The target is a bacterial VOC domain-containing protein.

Target sequence: MQLDHITIRTSNLPKARAFFLEVFPDLKERPRPKAIERVPGHWLYAGEEPIVHLISSFGGRLDQGGEAWDHIGFRLDDYAGFRDRLERLQIPYAPMDIPELDERRLFFRTPGGPLIEAVFRETHNKEEM

Starting minibinder sequence: NGYSEDEAADVLMEVLKSTPFYRRLSRNLSESEMRRMLRQIVSAVYNGRFDYSVYNYFVVEFMQAGLSNAEAKELLDELRARAERLAQ

Predicted structure:
């Protein structure tokens, strides 16, 4: 069983869309199925998979309900380039290295929303080092 | 005879007010927002859900409120440890 997608409800859909496309340049928007177009939203694709779904929360606050720590995990490349982008965008982030997994992680939040986990696996293809 | 989650959140609020971080945090967060954060921390501890994702969620939230990464970790470690004692 794998995570199929993350759905994020936002009161500011244009800002959320811009955030994801700016922070994750490998995400591309494609049209949503017509059956779900009645709710304003965006689907953001990594390759052929619509892994991020954004929907409008008309009149709602993002922090209502007290369940703000659901998170989205993404596997990414280029740790230093990603850190530099977060810094240029003035997005606060918390680094966490997991040496036993050969992983470096960066944690940050969407504007007023869920935690994002960017996961960078140190290649243990040691021949490349 | 342990503390309820609401009682523990009140204790953590007094701990927070005694730290050198409180004045900076209060510039960006109301007392009710801070209380809600502390209640969420207590709930995660009491219910065995305080994992690395919860940890880093609150580290980033304290950083958004003006703390450095090191300061946010120091504060959260203290709050977590206190909540763990109150849960006993």
């Amino acid at each position: 069983m794998q995570l199929d997608h993350i759905t994020i409800r936002t009161s500011n859909l244009p800002k959320a869309r811009a955030f994801f496309l700016e922070v994750f340049p490998d995400l591309k928007e494609r049209p949503r199925p017509k059956a779900i177009e009645r709710v304003p939203g965006h689907w953001l694709y990594a390759g052929e998979e619509p892994i991020v779904h954004l929907i409008s929360s008309f009149g709602g606050r993002l922090d209502q309900g007290g369940e703000a720590w659901d998170h989205i995990g993404f596997r990414l490349d280029d740790y230093a380039g990603f850190r530099d982008r977060l810094e240029r965008l003035q997005i606060p982030y918390a680094p966490m290295d997991i040496p036993e997994l050969d992983e470096r992680r960066l944690f940050f939040r969407t504007p007023g929303g869920p935690l994002i986990e960017a996961v960078f696996r140190e290649t243990h293809n040691k021949e490349e080092m | 005879n342990g503390y309820s989650e609401d009682e523990a959140a009140d204790v953590l609020m007094e701990v927070l007010k005694s730290t050198p971080f409180y004045r900076r945090l209060s510039r960006n967060l109301s007392e009710s927002e801070m209380r809600r954060m502390l209640r969420q921390i207590v709930s995660a501890v009491y219910n065995g859900r305080f994992d690395y994702s919860v940890y880093n969620y609150f580290v980033v939230e304290f950083m958004q409120a003006g703390l450095s990464n090191a300061e946010a970790k120091e504060l959260l470690d203290e709050l977590r440890a206190r909540a763990e004692r109150l849960a006993q």

Every structure and change in binding described here is a computed prediction, not a measurement.

## Trial 1

What does Gln40→Glu + Arg49→Ser + Tyr57→His do? These binder residues sit in helix 3, a loop and helix 4. The starting design cannot be placed reliably on the target, so their original contacts are unknown.

Result: The design is predicted to bind more tightly and becomes the template, the base for further edits. Glu40 forms a salt bridge with target Arg61, Ser49 meets target Ser57 and hydrogen-bonds through its backbone to target Arg9, and His57 rests against target Arg109 and Leu115. A more negative binder may suit this arginine-rich surface, though no edit can be credited alone.

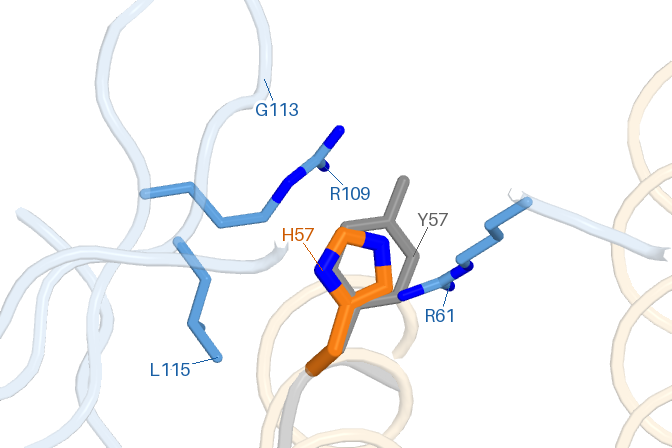
Tyr57→His near target Arg109 and Leu115, with the old binder laid onto the new pose, the old side chain gray, the new one orange and target residues blue. The close-ups each come from a single predicted structure, whose polar contacts are dashed; the discussion ignores those that don't recur across predictions.

## Trial 2

Binder Val60, in helix 4, nestles against target Tyr93, Phe107, Phe108 and Arg109. What follows from Val60→Ala?

Result: Predicted affinity falls sharply, and the template stays. The binder no longer has a dependable placement, suggesting that valine's branched side chain anchors it on this largely aromatic patch.

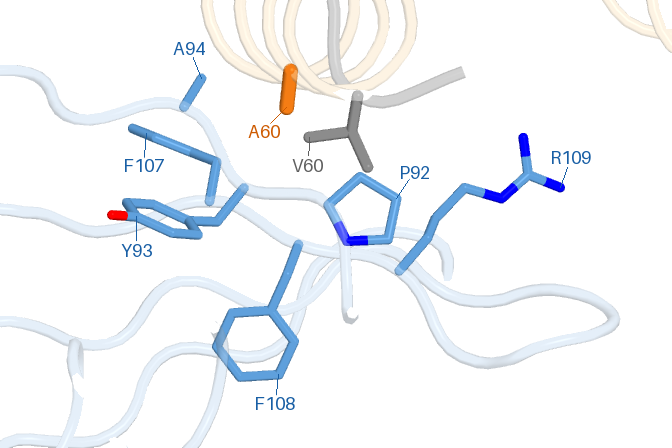
Val60→Ala with target Tyr93, Phe107, Phe108 and Arg109.

## Trial 3

Also in helix 4, binder Ser53 hydrogen-bonds to target Arg9 and Asp70. How does Ser53→Val fare?

Result: Computed binding is about level, so the edit is set aside. Valine gives up those hydrogen bonds and touches target Ile55 and His71, perhaps an even trade of polar contact for packing.

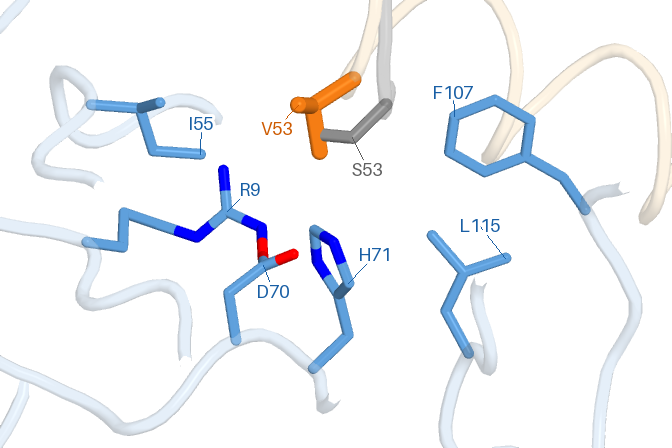
Ser53→Val among target Arg9, Ile55, Asp70 and His71.

## Trial 4

Binder Lys73, in helix 5, only grazes target Pro95. Does Lys73→Arg make a difference?

Result: Predicted affinity rises, and Arg73 joins the template. It hydrogen-bonds to the backbone of target Pro95, although binder Ser53 loses its bond to target Asp70. Arginine's longer reach and broad hydrogen-donating tip probably make that backbone easier to engage.

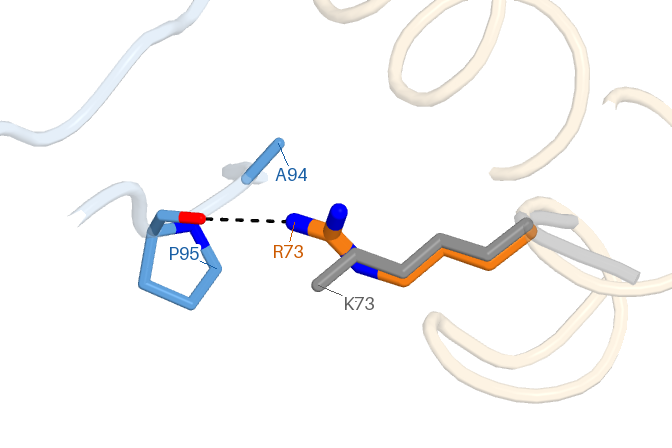
Lys73→Arg beside target Ala94 and Pro95.

## Trial 5

Binder His57 lies against target Arg109 and Leu115. What happens with His57→Glu?

Result: Computed binding goes up, and the edit is kept. Glu57 retains contact with target Leu115 and forms a salt bridge with target Arg61, while binder Glu61 pairs with target Arg109. A negative charge likely suits a site flanked by arginines.

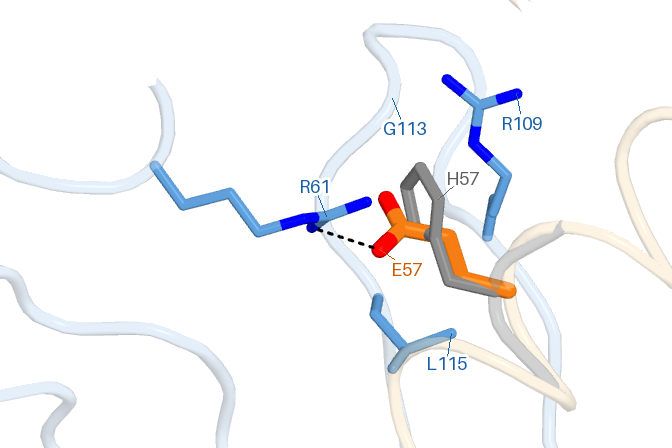
His57→Glu with target Arg61, Arg109 and Leu115.

## Trial 6

In helix 3, binder Asn47 leans on target Phe58. What comes of Asn47→Glu?

Result: Predicted affinity hardly moves, and the template is unchanged. Glu47 touches the same ring, and its charge apparently finds no partner.

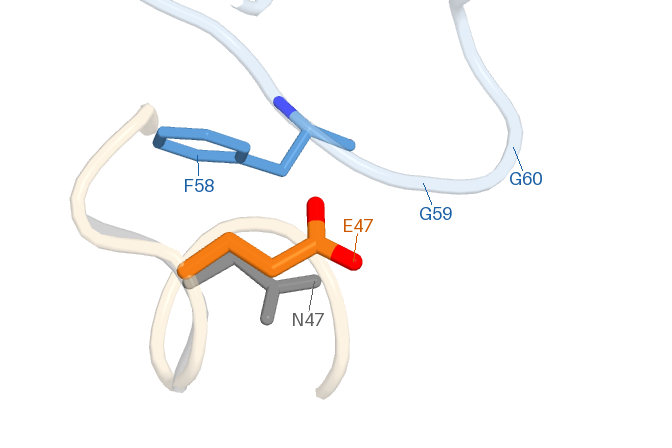
Asn47→Glu next to target Phe58 and Gly59.

## Trial 7

Binder Ala9, in helix 1, has no lasting target contact, Asn47 touches target Phe58, and Ser53 hydrogen-bonds to target Arg9. How does Ala9→Val + Asn47→Glu + Ser53→Val turn out?

Result: The combination is predicted to bind more tightly, and all three edits enter the template. Val9 makes no steady contact either, Glu47 stays on target Phe58, and Val53 meets target His71. Binder Glu57 now sits near the like-charged target Asp70. The edits at 47 and 53 were each neutral alone and Val9 is untested alone, so the source of the gain is unclear, and the contacts do not explain it.

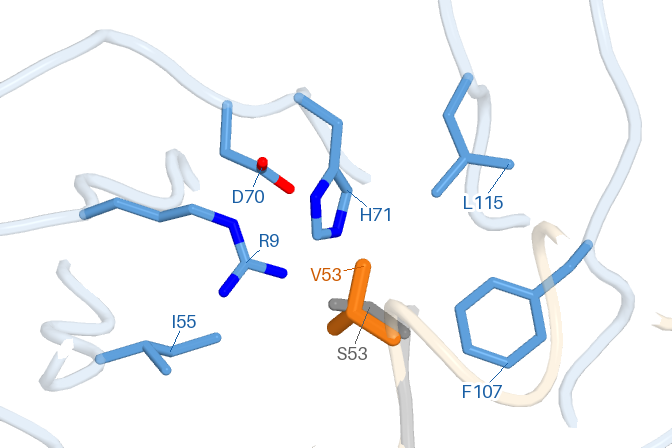
Ser53→Val with target Arg9, Asp70 and His71.

## Trial 8

Binder Glu47 rests on target Phe58. Does the hydrophobic swap Glu47→Ile matter?

Result: Computed binding is essentially unchanged, so Glu47 remains. Isoleucine touches the same ring, which seems to have little preference between polar and greasy partners here.

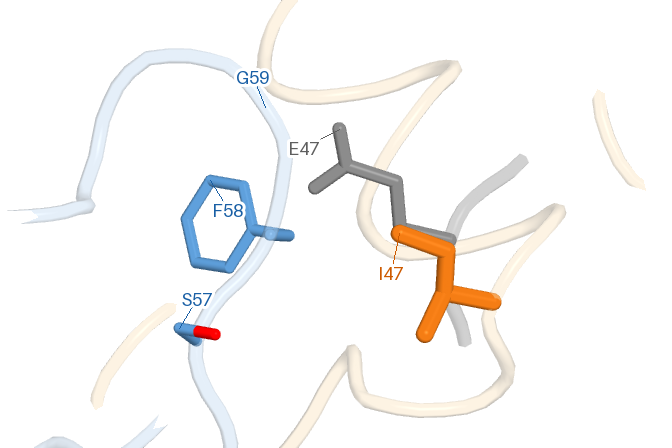
Glu47→Ile beside target Ser57, Phe58 and Gly59.

## Trial 9

Binder loop residue Phe50 brushes target Arg38 and Val39. In helix 5, binder Arg73 bonds to the backbone of target Pro95, and Arg80 lies near the like-charged target Arg38. What is the effect of Phe50→Tyr + Arg73→Glu + Arg80→Met?

Result: Predicted affinity falls, and the edits are dropped. Tyr50 just reaches target Val39, while Glu73 and Met80 have no steady target contact. Losing the Pro95 hydrogen bond is a plausible cause, given trial 4, but the edits cannot be separated.

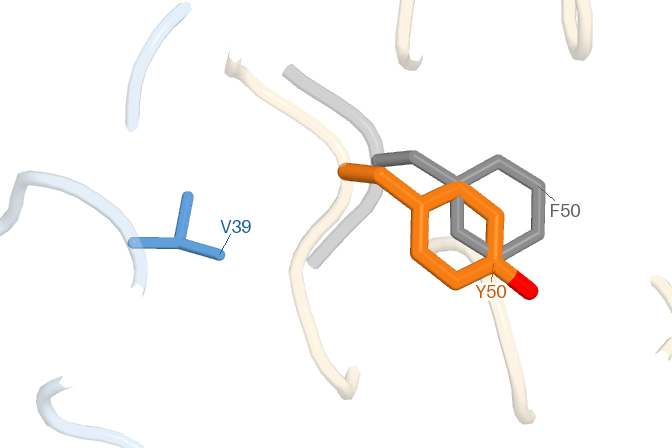
Phe50→Tyr near target Val39.

## Trial 10

In the current template, binder Glu57 forms salt bridges with target Arg61 and Arg109, touches target Leu115 and lies close to target Asp70. What does Glu57→Met bring?

Result: This design is predicted to bind more weakly, so Glu57 stays. Methionine lies against target Arg61 and Leu115 but cannot form salt bridges. Attraction to the arginines appears to outweigh any repulsion from Asp70.

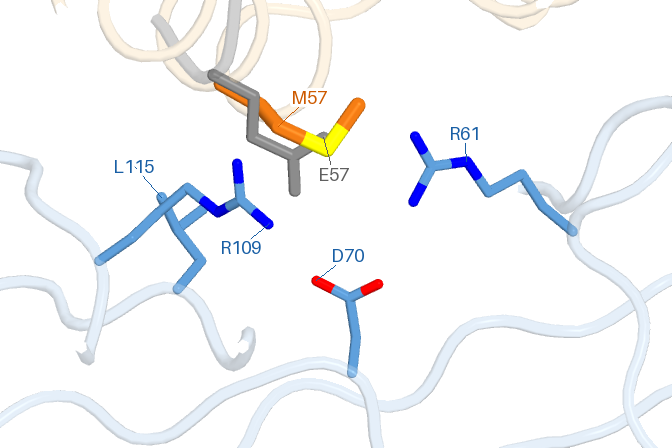
Glu57→Met among target Arg61, Asp70, Arg109 and Leu115.

## Trial 11

Along helix 4, binder Val53 touches target His71, Asn56 meets target Ala94 and Phe107, and Glu57 pairs with target Arg61 and Arg109. How does Val53→Phe + Asn56→Met + Glu57→Tyr compare?

Result: Computed binding goes down steeply, and the template holds. Phe53 spreads across target Ile55, His71, Phe107 and Leu115, Met56 meets target Met96 and Phe107, and Tyr57 hydrogen-bonds to target Arg109. However, position 57's salt bridges vanish, and binder Val59 and Val60 leave target Ala94. The combined bulk may push the helix out of position.

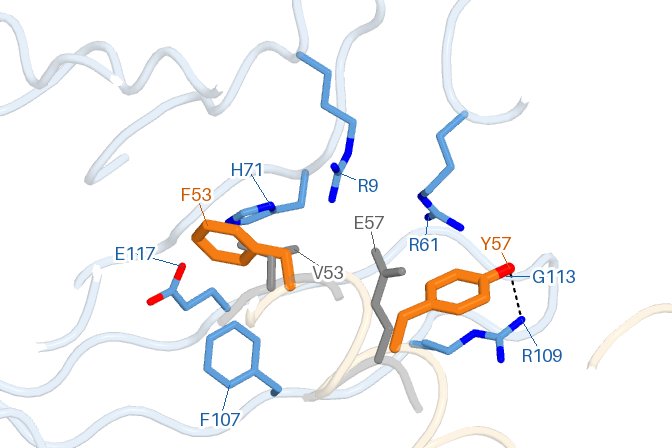
Val53→Phe + Glu57→Tyr with target Arg61, His71, Phe107 and Arg109.

## Trial 12

Binder Asn56 sits against target Ala94 and Phe107. What happens with Asn56→Gly?

Result: Predicted affinity falls, so Asn56 is retained. Glycine only skims target Ala94, Met96 and Phe107. Removing the side chain probably leaves a gap, and glycine may also loosen the helix.

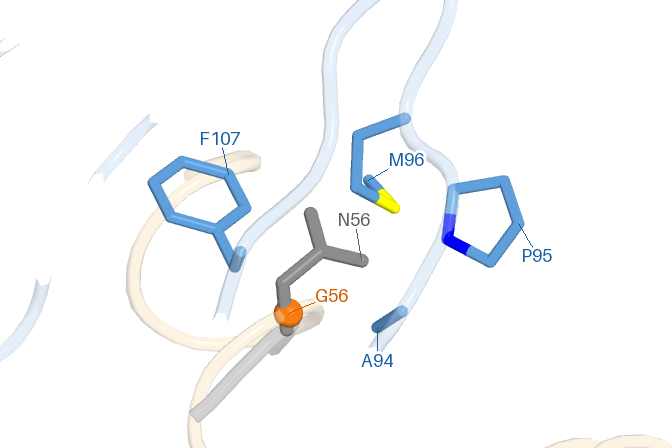
Asn56→Gly opposite target Ala94, Met96 and Phe107.

## Trial 13

Binder Ser18, in helix 1, has no persistent contact with the target. Does Ser18→Arg change anything?

Result: Computed binding stays much the same, and the edit is not adopted. Arginine finds no steady partner either, as expected away from the interface.

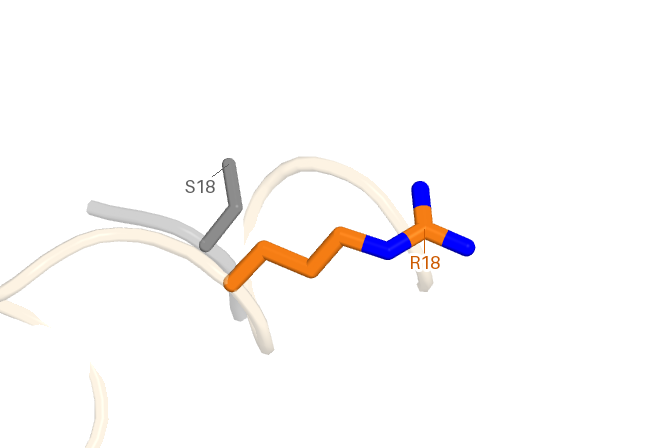
Ser18→Arg, with no target residue near enough to be drawn.

## Trial 14

Binder Glu47 touches target Phe58. What about the shorter acid, Glu47→Asp?

Result: There is no clear change in predicted affinity, and the template keeps Glu47. Aspartate meets the same ring, just as asparagine, glutamate and isoleucine do, which suggests a tolerant position.

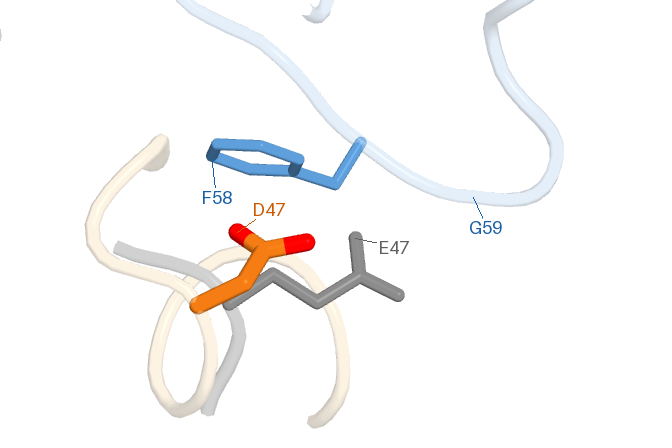
Glu47→Asp beside target Phe58 and Gly59.

## Trial 15

In helix 4, binder Asn56 contacts target Ala94 and Phe107, Glu57 pairs with target Arg61 and Arg109, and Met63 lies on target Pro92 and Tyr93. Where does Asn56→Ser + Glu57→Gln + Met63→Gln lead?

Result: The design is predicted to bind far more weakly and is discarded. Ser56 keeps only target Phe107, Gln57 keeps only target Leu115, and Gln63 touches target Pro92 and hydrogen-bonds to the backbone of target Tyr93. Lost charge at 57 and reduced packing at 56 would fit trials 10 and 12, though each edit's share is unknown.

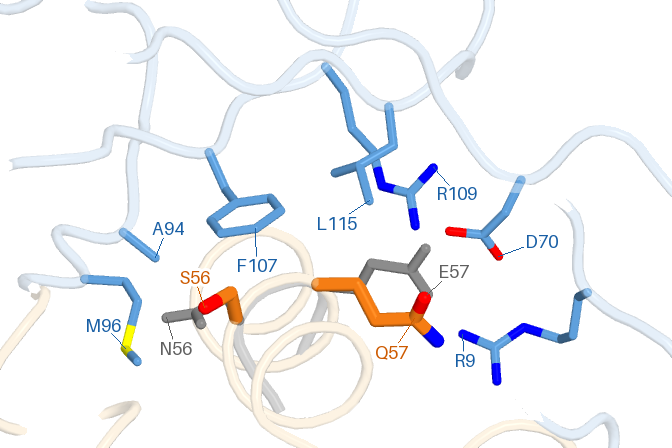
Glu57→Gln + Asn56→Ser with target Ala94, Phe107, Arg109 and Leu115.

## Trial 16

Binder Val53 rests against target His71. How does Val53→His perform?

Result: Predicted affinity falls a long way, and Val53 stays. Histidine touches target Ile55, His71 and Phe107 and even hydrogen-bonds to His71, so the contacts alone do not explain the loss. Serine and valine are accepted here while both designs with a ring fare poorly, which hints at limited room.

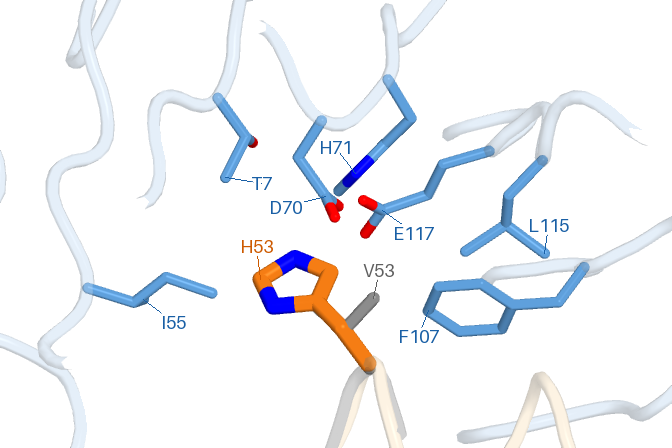
Val53→His among target Ile55, His71 and Phe107.

## Trial 17

Binder Glu61, in helix 4, now makes only glancing contact with target Arg109. What does Glu61→Asp do?

Result: Computed binding goes up, and Asp61 enters the template. It forms a salt bridge with target Arg109, while binder Val60 loses touch with that arginine. The shorter, less flexible side chain probably holds its charge in a better place for pairing.

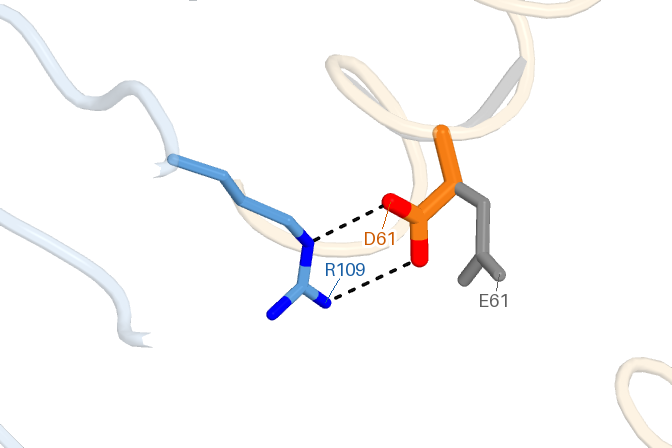
Glu61→Asp next to target Arg109.

## Trial 18

Binder Tyr52, in helix 4, lies against target Ile36, Met96 and Phe107. What follows from Tyr52→Leu?

Result: Predicted affinity drops substantially, so Tyr52 is kept. Leucine still touches target Ile36 and Met96 but misses Phe107. Binder Val53 and Val60 pick up contact with that ring without making up the loss. The site likely needs tyrosine's reach and flat aromatic surface.

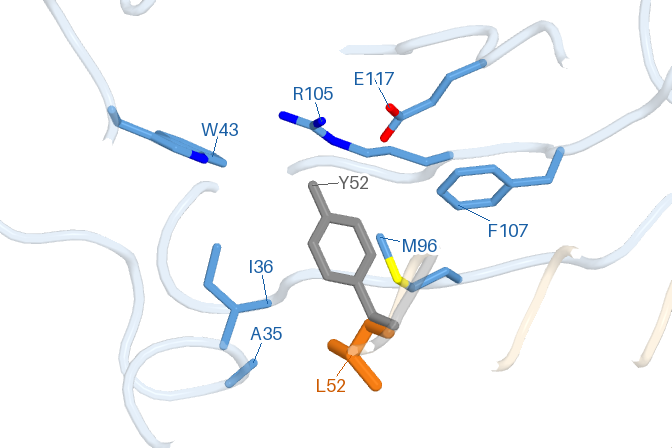
Tyr52→Leu with target Ile36, Met96 and Phe107.

## What this target wants

The best design is the template from trial 17, which has a confidently modelled interface and is predicted to bind far more tightly than the start. It carries Ala9→Val + Gln40→Glu + Asn47→Glu + Arg49→Ser + Ser53→Val + Tyr57→Glu + Glu61→Asp + Lys73→Arg.

Final sequence: NGYSEDEAVDVLMEVLKSTPFYRRLSRNLSESEMRRMLREIVSAVYEGSFDYVVYNEFVVDFMQAGLSNAEARELLDELRARAERLAQ

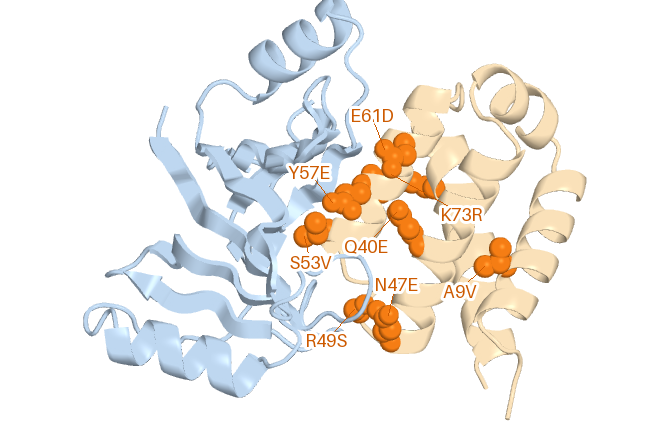
The final complex, with the target pale blue, the binder pale orange and side chains that differ from the start as orange spheres.

Binder helix 4 carries most of the interface. The predictions favor an aromatic residue at 52 against target Ile36, Met96 and Phe107, a compact one at 53 beside target His71, asparagine at 56 against target Ala94 and Phe107, and valine at 60 against target Tyr93 and Ala94.

Around that packing, they favor acids facing the target's arginines: binder Glu57 for target Arg61 and binder Asp61 for target Arg109. Binder Asp51 also pairs with target Arg9, though it is never varied. In helix 5, arginine is preferred at 73, where it reaches the backbone of target Pro95. Binder positions 18 and 47 accept the substitutions tried.

The predictions argue against shrinking binder residues 52, 56 or 60, placing a ring at 53, or removing the negative charge at 57.